The starting design is an 84-residue helical minibinder that lays its third and fourth helices against a DUF2383 domain-containing protein from Rhodovulum.

Target sequence: MSLPISRSTAEALEAAIQSHLLLRGRLRQAVQTGRAGISPEEASAQGGCDLDRLLGGGDLAAAARGARHVREIARSHAEFHACAGRILRLVADRRVGTAERALGVELRDISNRMIAEIEALQDELKAPTGA

Starting binder: MSRRIRRRVLRTIERAERKLRERRARSSRRERERQAILVRKLRELARKPLTLEVWEEMVRVLSELVKKFPEVTKEVREIHRLIS

This is the structural model for those sequences.
Amino acid sequence: MSLPISRSTAEALEAAIQSHLLLRGRLRQAVQTGRAGISPEEASAQGGCDLDRLLGGGDLAAAARGARHVREIARSHAEFHACAGRILRLVADRRVGTAERALGVELRDISNRMIAEIEALQDELKAPTGA
Amino acid sequence: MSRRIRRRVLRTIERAERKLRERRARSSRRERERQAILVRKLRELARKPLTLEVWEEMVRVLSELVKKFPEVTKEVREIHRLIS
């Protein structure tokens, strides 16, 4: 065994933030260069993502003090991957202006919302009861 | 990378460096040497144009910083967000 479930969960959430910022940076480079290192199908797939495993495994539900943050994380995570796939399809179709707008407005808003909900859950996991 | 974003990145690196410096009495010599190397490298990269190679190297440095020195997690997250 290892860390207490709430601390281990908080660390896994941080890794999830980092991995999605990494994907966001990869998308920005693909839009800027016209060359993607992953396919639209890979970017849209939730099943290979660490955050999807956390959401599906029950650890977040067990650690959370209510369902609100977990529901919002799940919803925004699905939106993130759908948008990521759309951006890469636009790049492949050489629709660069449309891809730039989807990245700079839509994905940015989704990712900021998702990260804020993850941060709120991290803070909840660290706080004494009643915070 | 715009001049505004670069300034924010450099300021955030300074905040991380101060946090790491404040804990030095509790760190081994090897840890202090590694954190100085990582911070110097990150600062050097932040002054370069943000090419794919520079971005990838910055992300590698940020990943090691948060892994080894978790007290700078917020600064690492902010820098990662700014360059992504």
């Amino acid at each position: 065994m290892s860390l207490p479930i709430s601390r281990s969960t908080a660390e896994a959430l941080e890794a999830a933030i980092q991995s999605h910022l990494l994907l966001r940076g990869r998308l920005r480079q693909a839009v800027q260069t016209g060359r993607a290192g992953i396919s639209p199908e890979e970017a849209s797939a939730q099943g290979g993502c660490d955050l999807d495993r956390l959401l599906g495994g029950g650890d977040l539900a067990a650690a959370a003090r209510g369902a609100r943050h977990v529901r919002e994380i799940a919803r925004s995570h699905a939106e993130f991957h759908a948008c990521a796939g759309r951006i890469l399809r636009l790049v492949a179709d050489r629709r660069v202006g449309t891809a730039e707008r989807a990245l700079g407005v839509e994905l940015r808003d989704i990712s900021n919302r998702m990260i804020a909900e993850i941060e709120a859950l991290q803070d909840e996991l660290k706080a004494p009861t009643g915070a | 990378m715009s001049r505004r974003i670069r300034r924010r990145v450099l300021r955030t690196i300074e905040r991380a460096e101060r946090k790491l410096r404040e804990r030095r009495a509790r760190s081994s010599r090897r840890e202090r040497e590694r954190q100085a190397i990582l911070v110097r490298k990150l600062r050097e990269l932040a002054r370069k144009p943000l090419t794919l190679e520079v971005w990838e190297e910055m992300v590698r440095v940020l990943s090691e910083l948060v892994k080894k020195f978790p007290e700078v997690t917020k600064e690492v997250r902010e820098i990662h967000r700014l360059i992504s």

From the binder's third helix, W55 rests across the target's L22, G25 and R26, L52 meets Q29, and E56 forms a salt bridge with R26. From the fourth, T73 lies against the target's E14, while R77 pairs with E14 and E119, leans on I17 and hydrogen-bonds to Q122. Binder H80 covers target Q18, L21 and L22, and binder R81 reaches L21 and E119. The terminal S84 hydrogen-bonds to the target's L21 backbone and, through its own backbone, to R28.

All structures and outcomes here are computed by structure prediction, not measured, and real binding may differ. Each candidate is built on and compared with the template, the best design so far.

Swapped into the template, V59M/S84Q is predicted to impair binding severely. Binder V59 only grazed the target's L22, while S84 hydrogen-bonded to L21 and R28. Both replacements are longer and may crowd the interface, but the complex is too uncertain to assign contacts or blame.

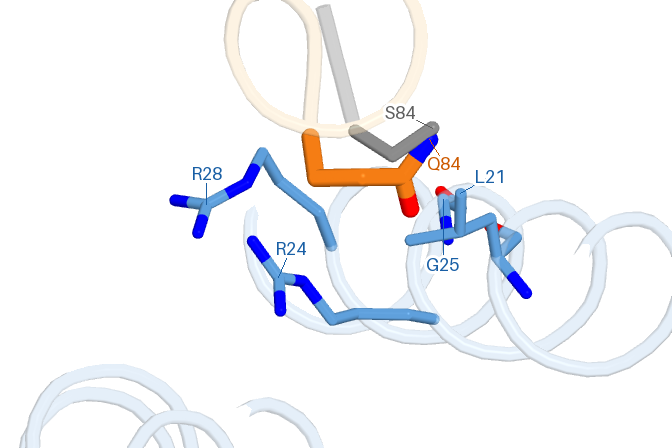
S84Q laid onto the earlier pose near target L21, R24, G25 and R28, with the old side chain gray, the new one orange and target residues blue. Here and below, any dashes link polar atoms that lie close in one sampled model; the text goes by what most predictions agree on, which may be fewer bonds.

In predicted binding, S84L alone is a large step backward, again without a reliable placement. Leucine cannot replace the serine hydroxyl's hydrogen bond to the target's L21 backbone, which suggests that the binder's end needs something small and polar.

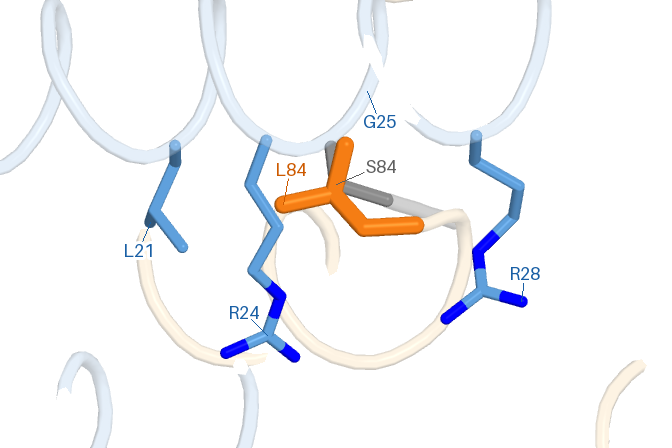
S84L laid onto the earlier pose near target L21, R24, G25 and R28.

The calculations indicate that W55V/H80I strongly disfavors complex formation. No dependable pose emerges. The substitutions remove both rings covering the target's L22, and valine seems too short to span G25 and R26 as tryptophan did, though their effects are not separated here.

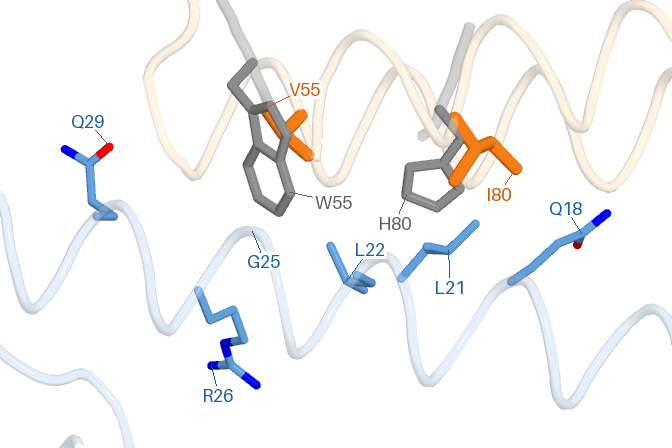
W55V/H80I with target Q18, L21, L22, G25, R26 and Q29.

With V59I, predicted binding deteriorates. The extra carbon turns a glancing contact with the target's L22 into proper packing, so the contacts do not explain the loss.

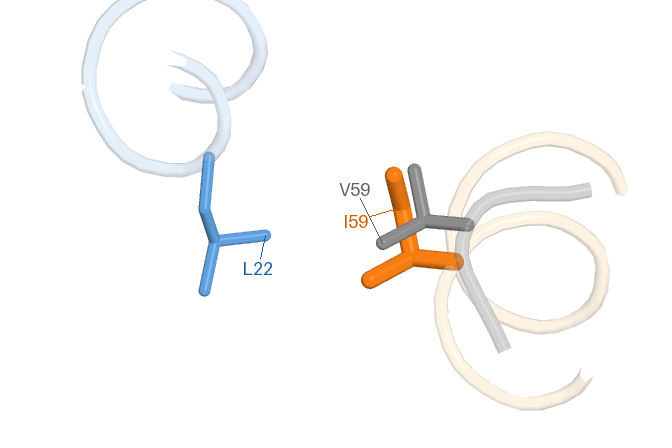
V59I beside target L22.

The L52E/E56Y/S84V candidate shows a large loss of predicted affinity and cannot be placed with confidence. It puts a charge where leucine met the target's Q29, removes the acid paired with R26, and takes away the hydroxyl that bonded to L21. Any of these could contribute.

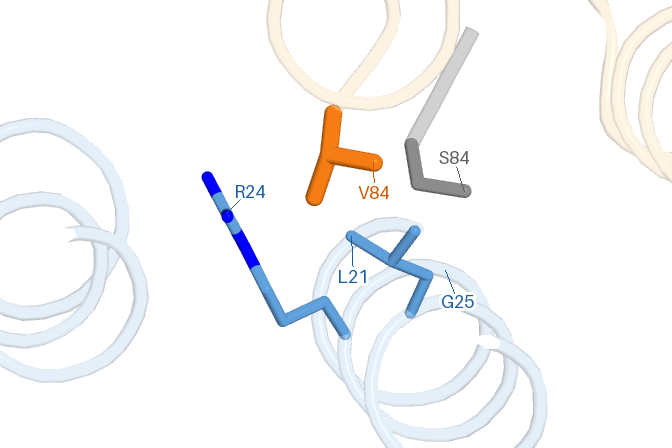
S84V with target L21, R24 and G25.

Introduced into the template, V66S is expected to boost binding. Valine brushed the target's Q18, whereas serine makes no lasting contact, so any benefit is probably indirect. V66S is carried forward, and in this new template binder H80 also hydrogen-bonds to target Q18, and binder R81's backbone to target R24.

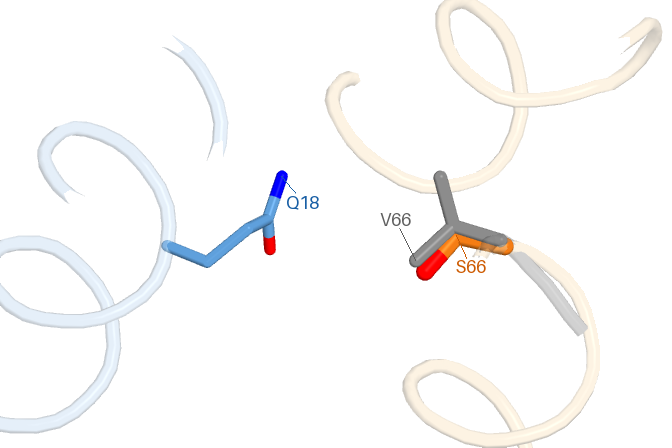
V66S near target Q18.

For modelled binding, T73S/H80I is a major setback. Serine, a methyl group short of threonine, loses hold of the target's E14. Isoleucine keeps L21 but gives up Q18 and L22, and binder R81 slips off L21 and R24. Much of the fourth helix seems to loosen.

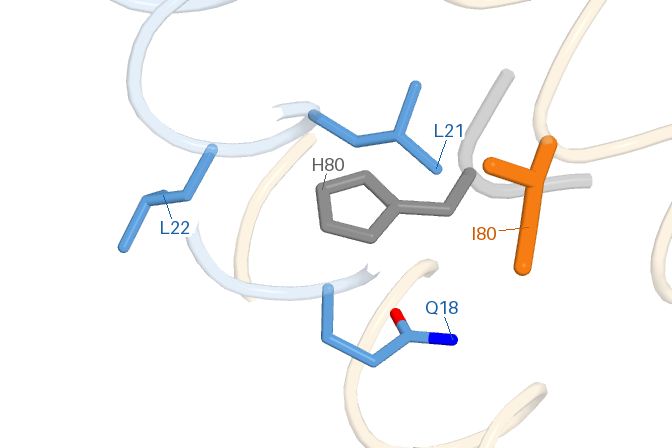
H80I with target Q18, L21 and L22.

L50W/E56Y is calculated to disfavor the complex. Binder L50, in a loop, lay against the target's R28, which tryptophan only skims. Tyrosine likewise trades the salt bridge with target R26 for a faint touch. Larger rings apparently replace neither the leucine's fit nor the glutamate's charge.

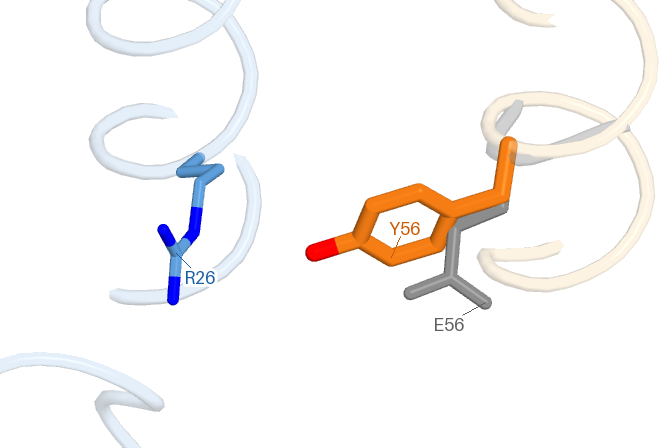
E56Y beside target R26.

After T51V/E56A/R81E, predicted binding falls sharply. Position 51 keeps its marginal contact with the target's Q29, but alanine abandons R26. Glutamate at 81 retains target L21 and R24 while losing the salt bridge to E119, which it may now repel. The charge changes are the likelier causes, though neither is isolated.

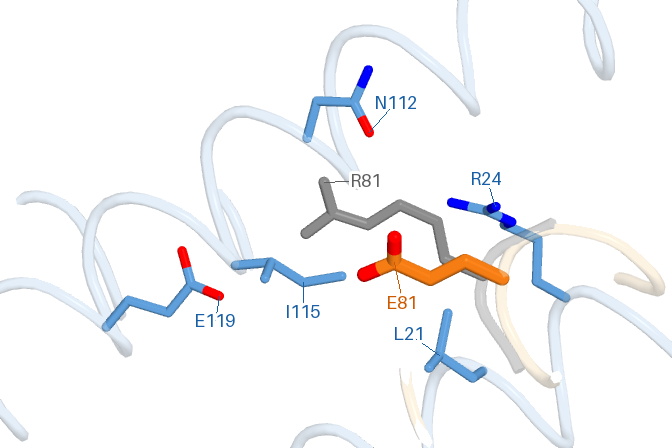
R81E with target L21, R24, I115 and E119.

H80I alone gives roughly the same predicted affinity as the template and is not adopted. Isoleucine covers the target's Q18, L21 and L22 but loses the hydrogen bond to Q18, and binder R81 releases target R24. In apparent compensation, binder L52 gains a backbone hydrogen bond to Q29, V59 settles on L22, and R77 on Q18. The earlier T73S/H80I loss therefore points to T73S, alone or in that combination.

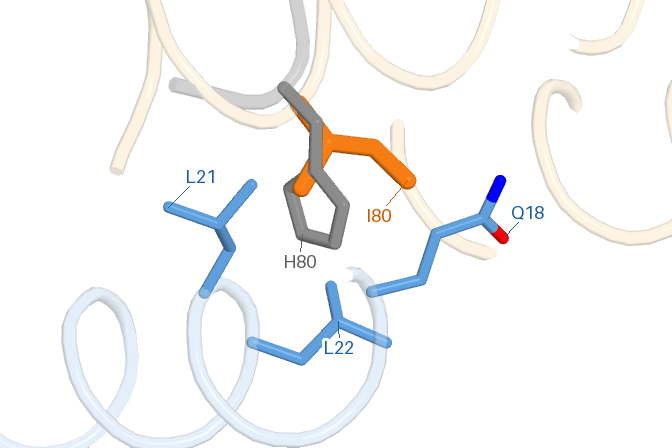
H80I against target Q18, L21 and L22.

Placed in the template, L50F/R81L is predicted to weaken binding greatly. Phenylalanine only skims the target's R28 and Q29, another ring that fails to reproduce the leucine's packing. Leucine at 81 keeps target L21 but loses R24 and E119. The damage could come from either site.

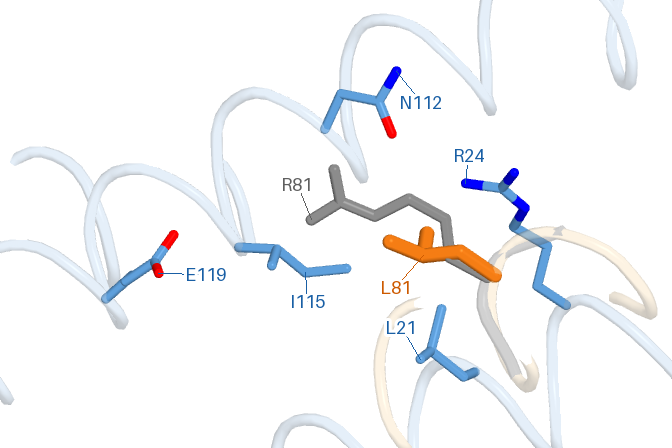
R81L with target L21, R24, I115 and E119.

In predicted binding, R30A/L52P/H80I is an improvement. Binder position 30 has no steady target contact either way, proline keeps the leucine's contact with target Q29, and isoleucine covers Q18, L21 and L22. Binder W55 now extends to Q29, and V59 sits on L22. Proline may help set the start of the third helix, but the credit cannot be divided. All three substitutions enter the template.

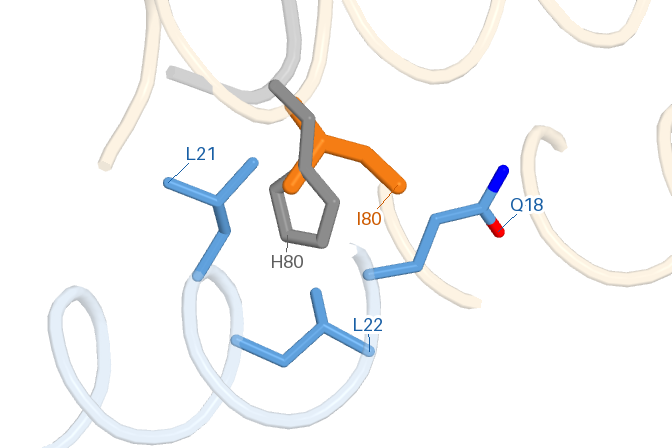
H80I over target Q18, L21 and L22.

The calculations have R77F/R81M strongly disfavoring the complex, with no trustworthy pose. Binder R81 by now only rested on the target's L21, whereas R77 paired with both E14 and E119 and hydrogen-bonded to Q122. Losing that polar network is the more plausible cause.

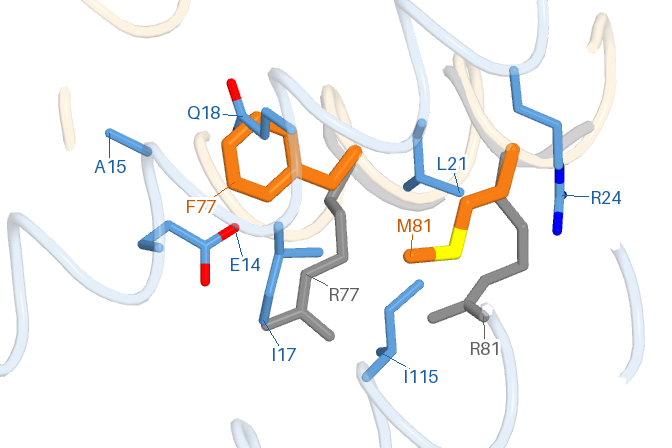
R77F/R81M laid onto the earlier pose near target E14, I17, Q18, L21 and R24.

Following W55F, modelled binding declines. The smaller ring holds the target's L22 and G25 but no longer reaches R26 or Q29, and binder S84 switches its hydrogen bond from the L21 backbone to R24. The full breadth of the indole appears to matter.

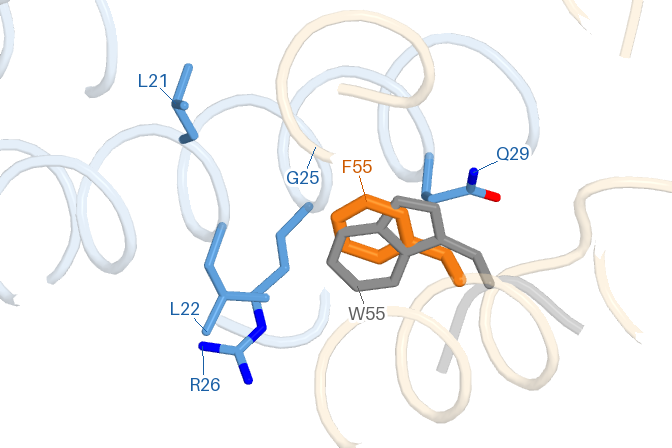
W55F with target L22, G25, R26 and Q29.

The E56Y/I80Y candidate suffers a large drop in predicted affinity. Tyrosine at 80 touches the same target residues as isoleucine, Q18, L21 and L22, while tyrosine at 56 forfeits the salt bridge and merely brushes R26 and Q29. The lost charge pair is the visible cost, though bulk at 80 may add to it.

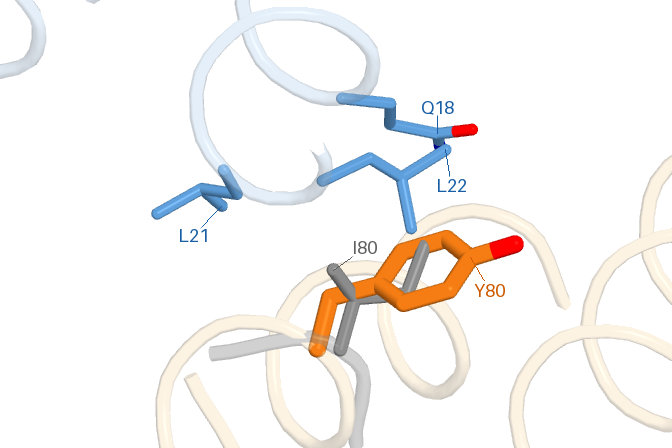
I80Y with target Q18, L21 and L22.

Swapped in together, W55Y/E56Y/R77Q are expected to impair binding badly. Y55 keeps the target's G25 and Q29 but leaves L22 and R26, and Y56 exchanges its R26 salt bridge for contact with Q29. Q77 hydrogen-bonds to target E14 but reaches none of arginine's other partners, and binder T73 comes off E14. Both helices lose apparent anchors at once.

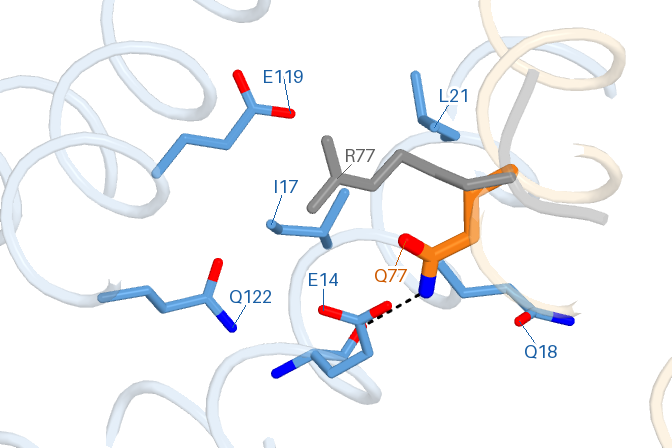
R77Q with target E14, I17, L21, E119 and Q122.

As for S66N/R81G, predicted binding takes a step forward, and both substitutions join the template. Asparagine, like serine, hardly touches the target's Q18. Glycine gives up arginine's packing on target L21 but makes a backbone hydrogen bond to R24. Dropping the side chain may let the backbone approach more favorably, although neither substitution is tested alone.

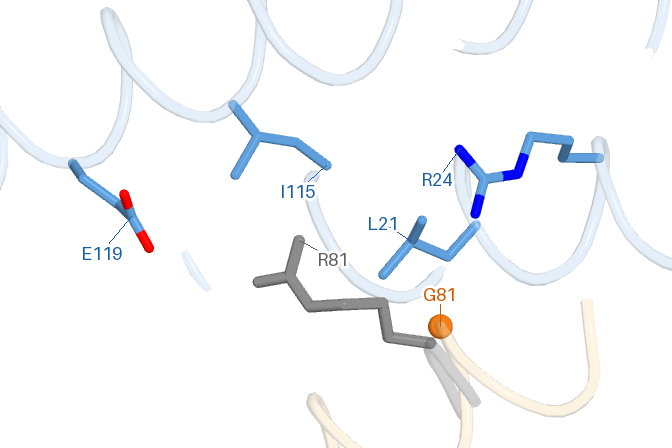
R81G with target L21, R24, I115 and E119.

V59L/R77F is calculated to work heavily against complex formation, and the binder shifts. Phenylalanine lies on the target's Q18, L21 and L22, without the salt bridges to E14 and E119, while L59 leaves L22 and grazes G25 and Q29. Binder W55 loses L22 and R26 but hydrogen-bonds to the G25 backbone, P52 moves from Q29 to Q32, and L50's backbone also bonds to Q32. R77 may be what keeps the helices in register, though V59L could contribute.

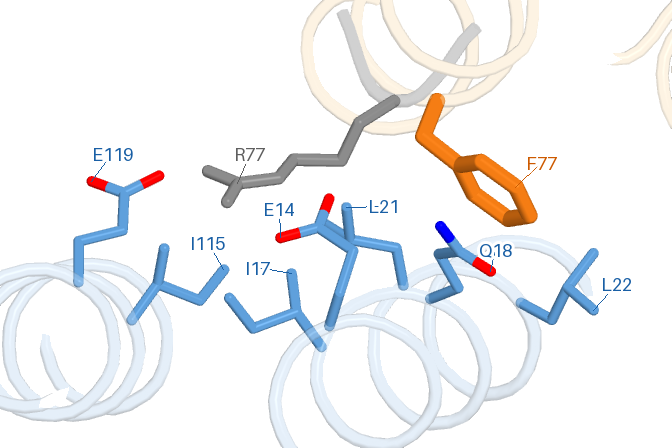
R77F with target E14, Q18, L21, L22 and E119.

With W55E/I83T, predicted binding deteriorates steeply and no credible pose remains. Binder I83 was only marginally in touch with the target's R28, so the likelier cause is putting a small acid in place of the broad ring over L22, G25 and R26.

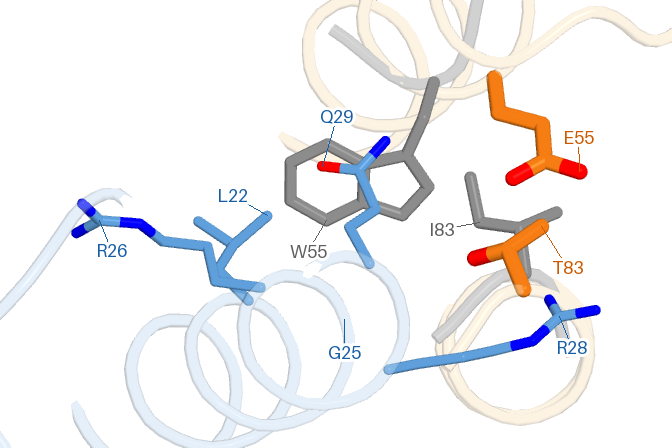
W55E/I83T with target L22, G25, R26, R28 and Q29.

The best design overall carries R30A/L52P/V66N/H80I/R81G relative to the start. It is predicted to bind far better than the starting design, with a confidently modelled interface.

Final binder: MSRRIRRRVLRTIERAERKLRERRARSSRAERERQAILVRKLRELARKPLTPEVWEEMVRVLSELNKKFPEVTKEVREIIGLIS

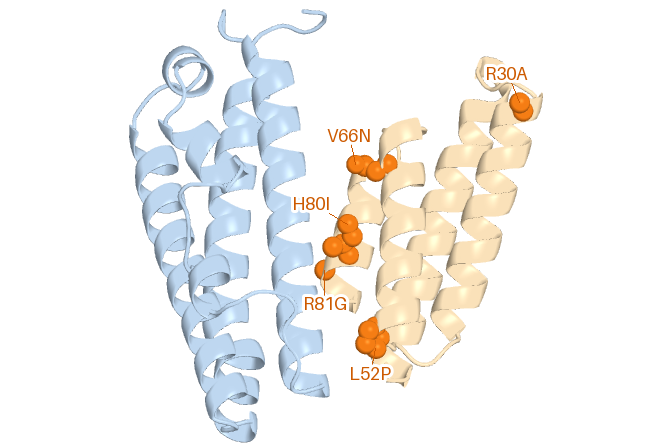
The whole final complex, with the target pale blue, the binder pale orange, and side chains that differ from the start as orange spheres.

For this target, the predictions favor nonpolar cover over L21, L22 and G25, flanked by charge pairs. On the binder's third helix, that means tryptophan at 55, valine at 59 beside target L22, and glutamate at 56 facing target R26. On the fourth, it means threonine at 73 against target E14, arginine at 77 between E14 and E119, and isoleucine or histidine at 80 over Q18, L21 and L22. Serine suits 84, where it bonds to the target's L21 backbone. A small polar residue is favored at 66, while proline at 52 and glycine at 81 have support only in combinations.

The predictions argue against shrinking binder W55 and against enlarging V59 or replacing S84 with something bulkier. With less certainty, because these changes came with others, they also disfavor removing the charge at 56 or 77, trimming T73, placing aromatic rings at 50, and putting an acid or a bulky hydrophobic residue at 81.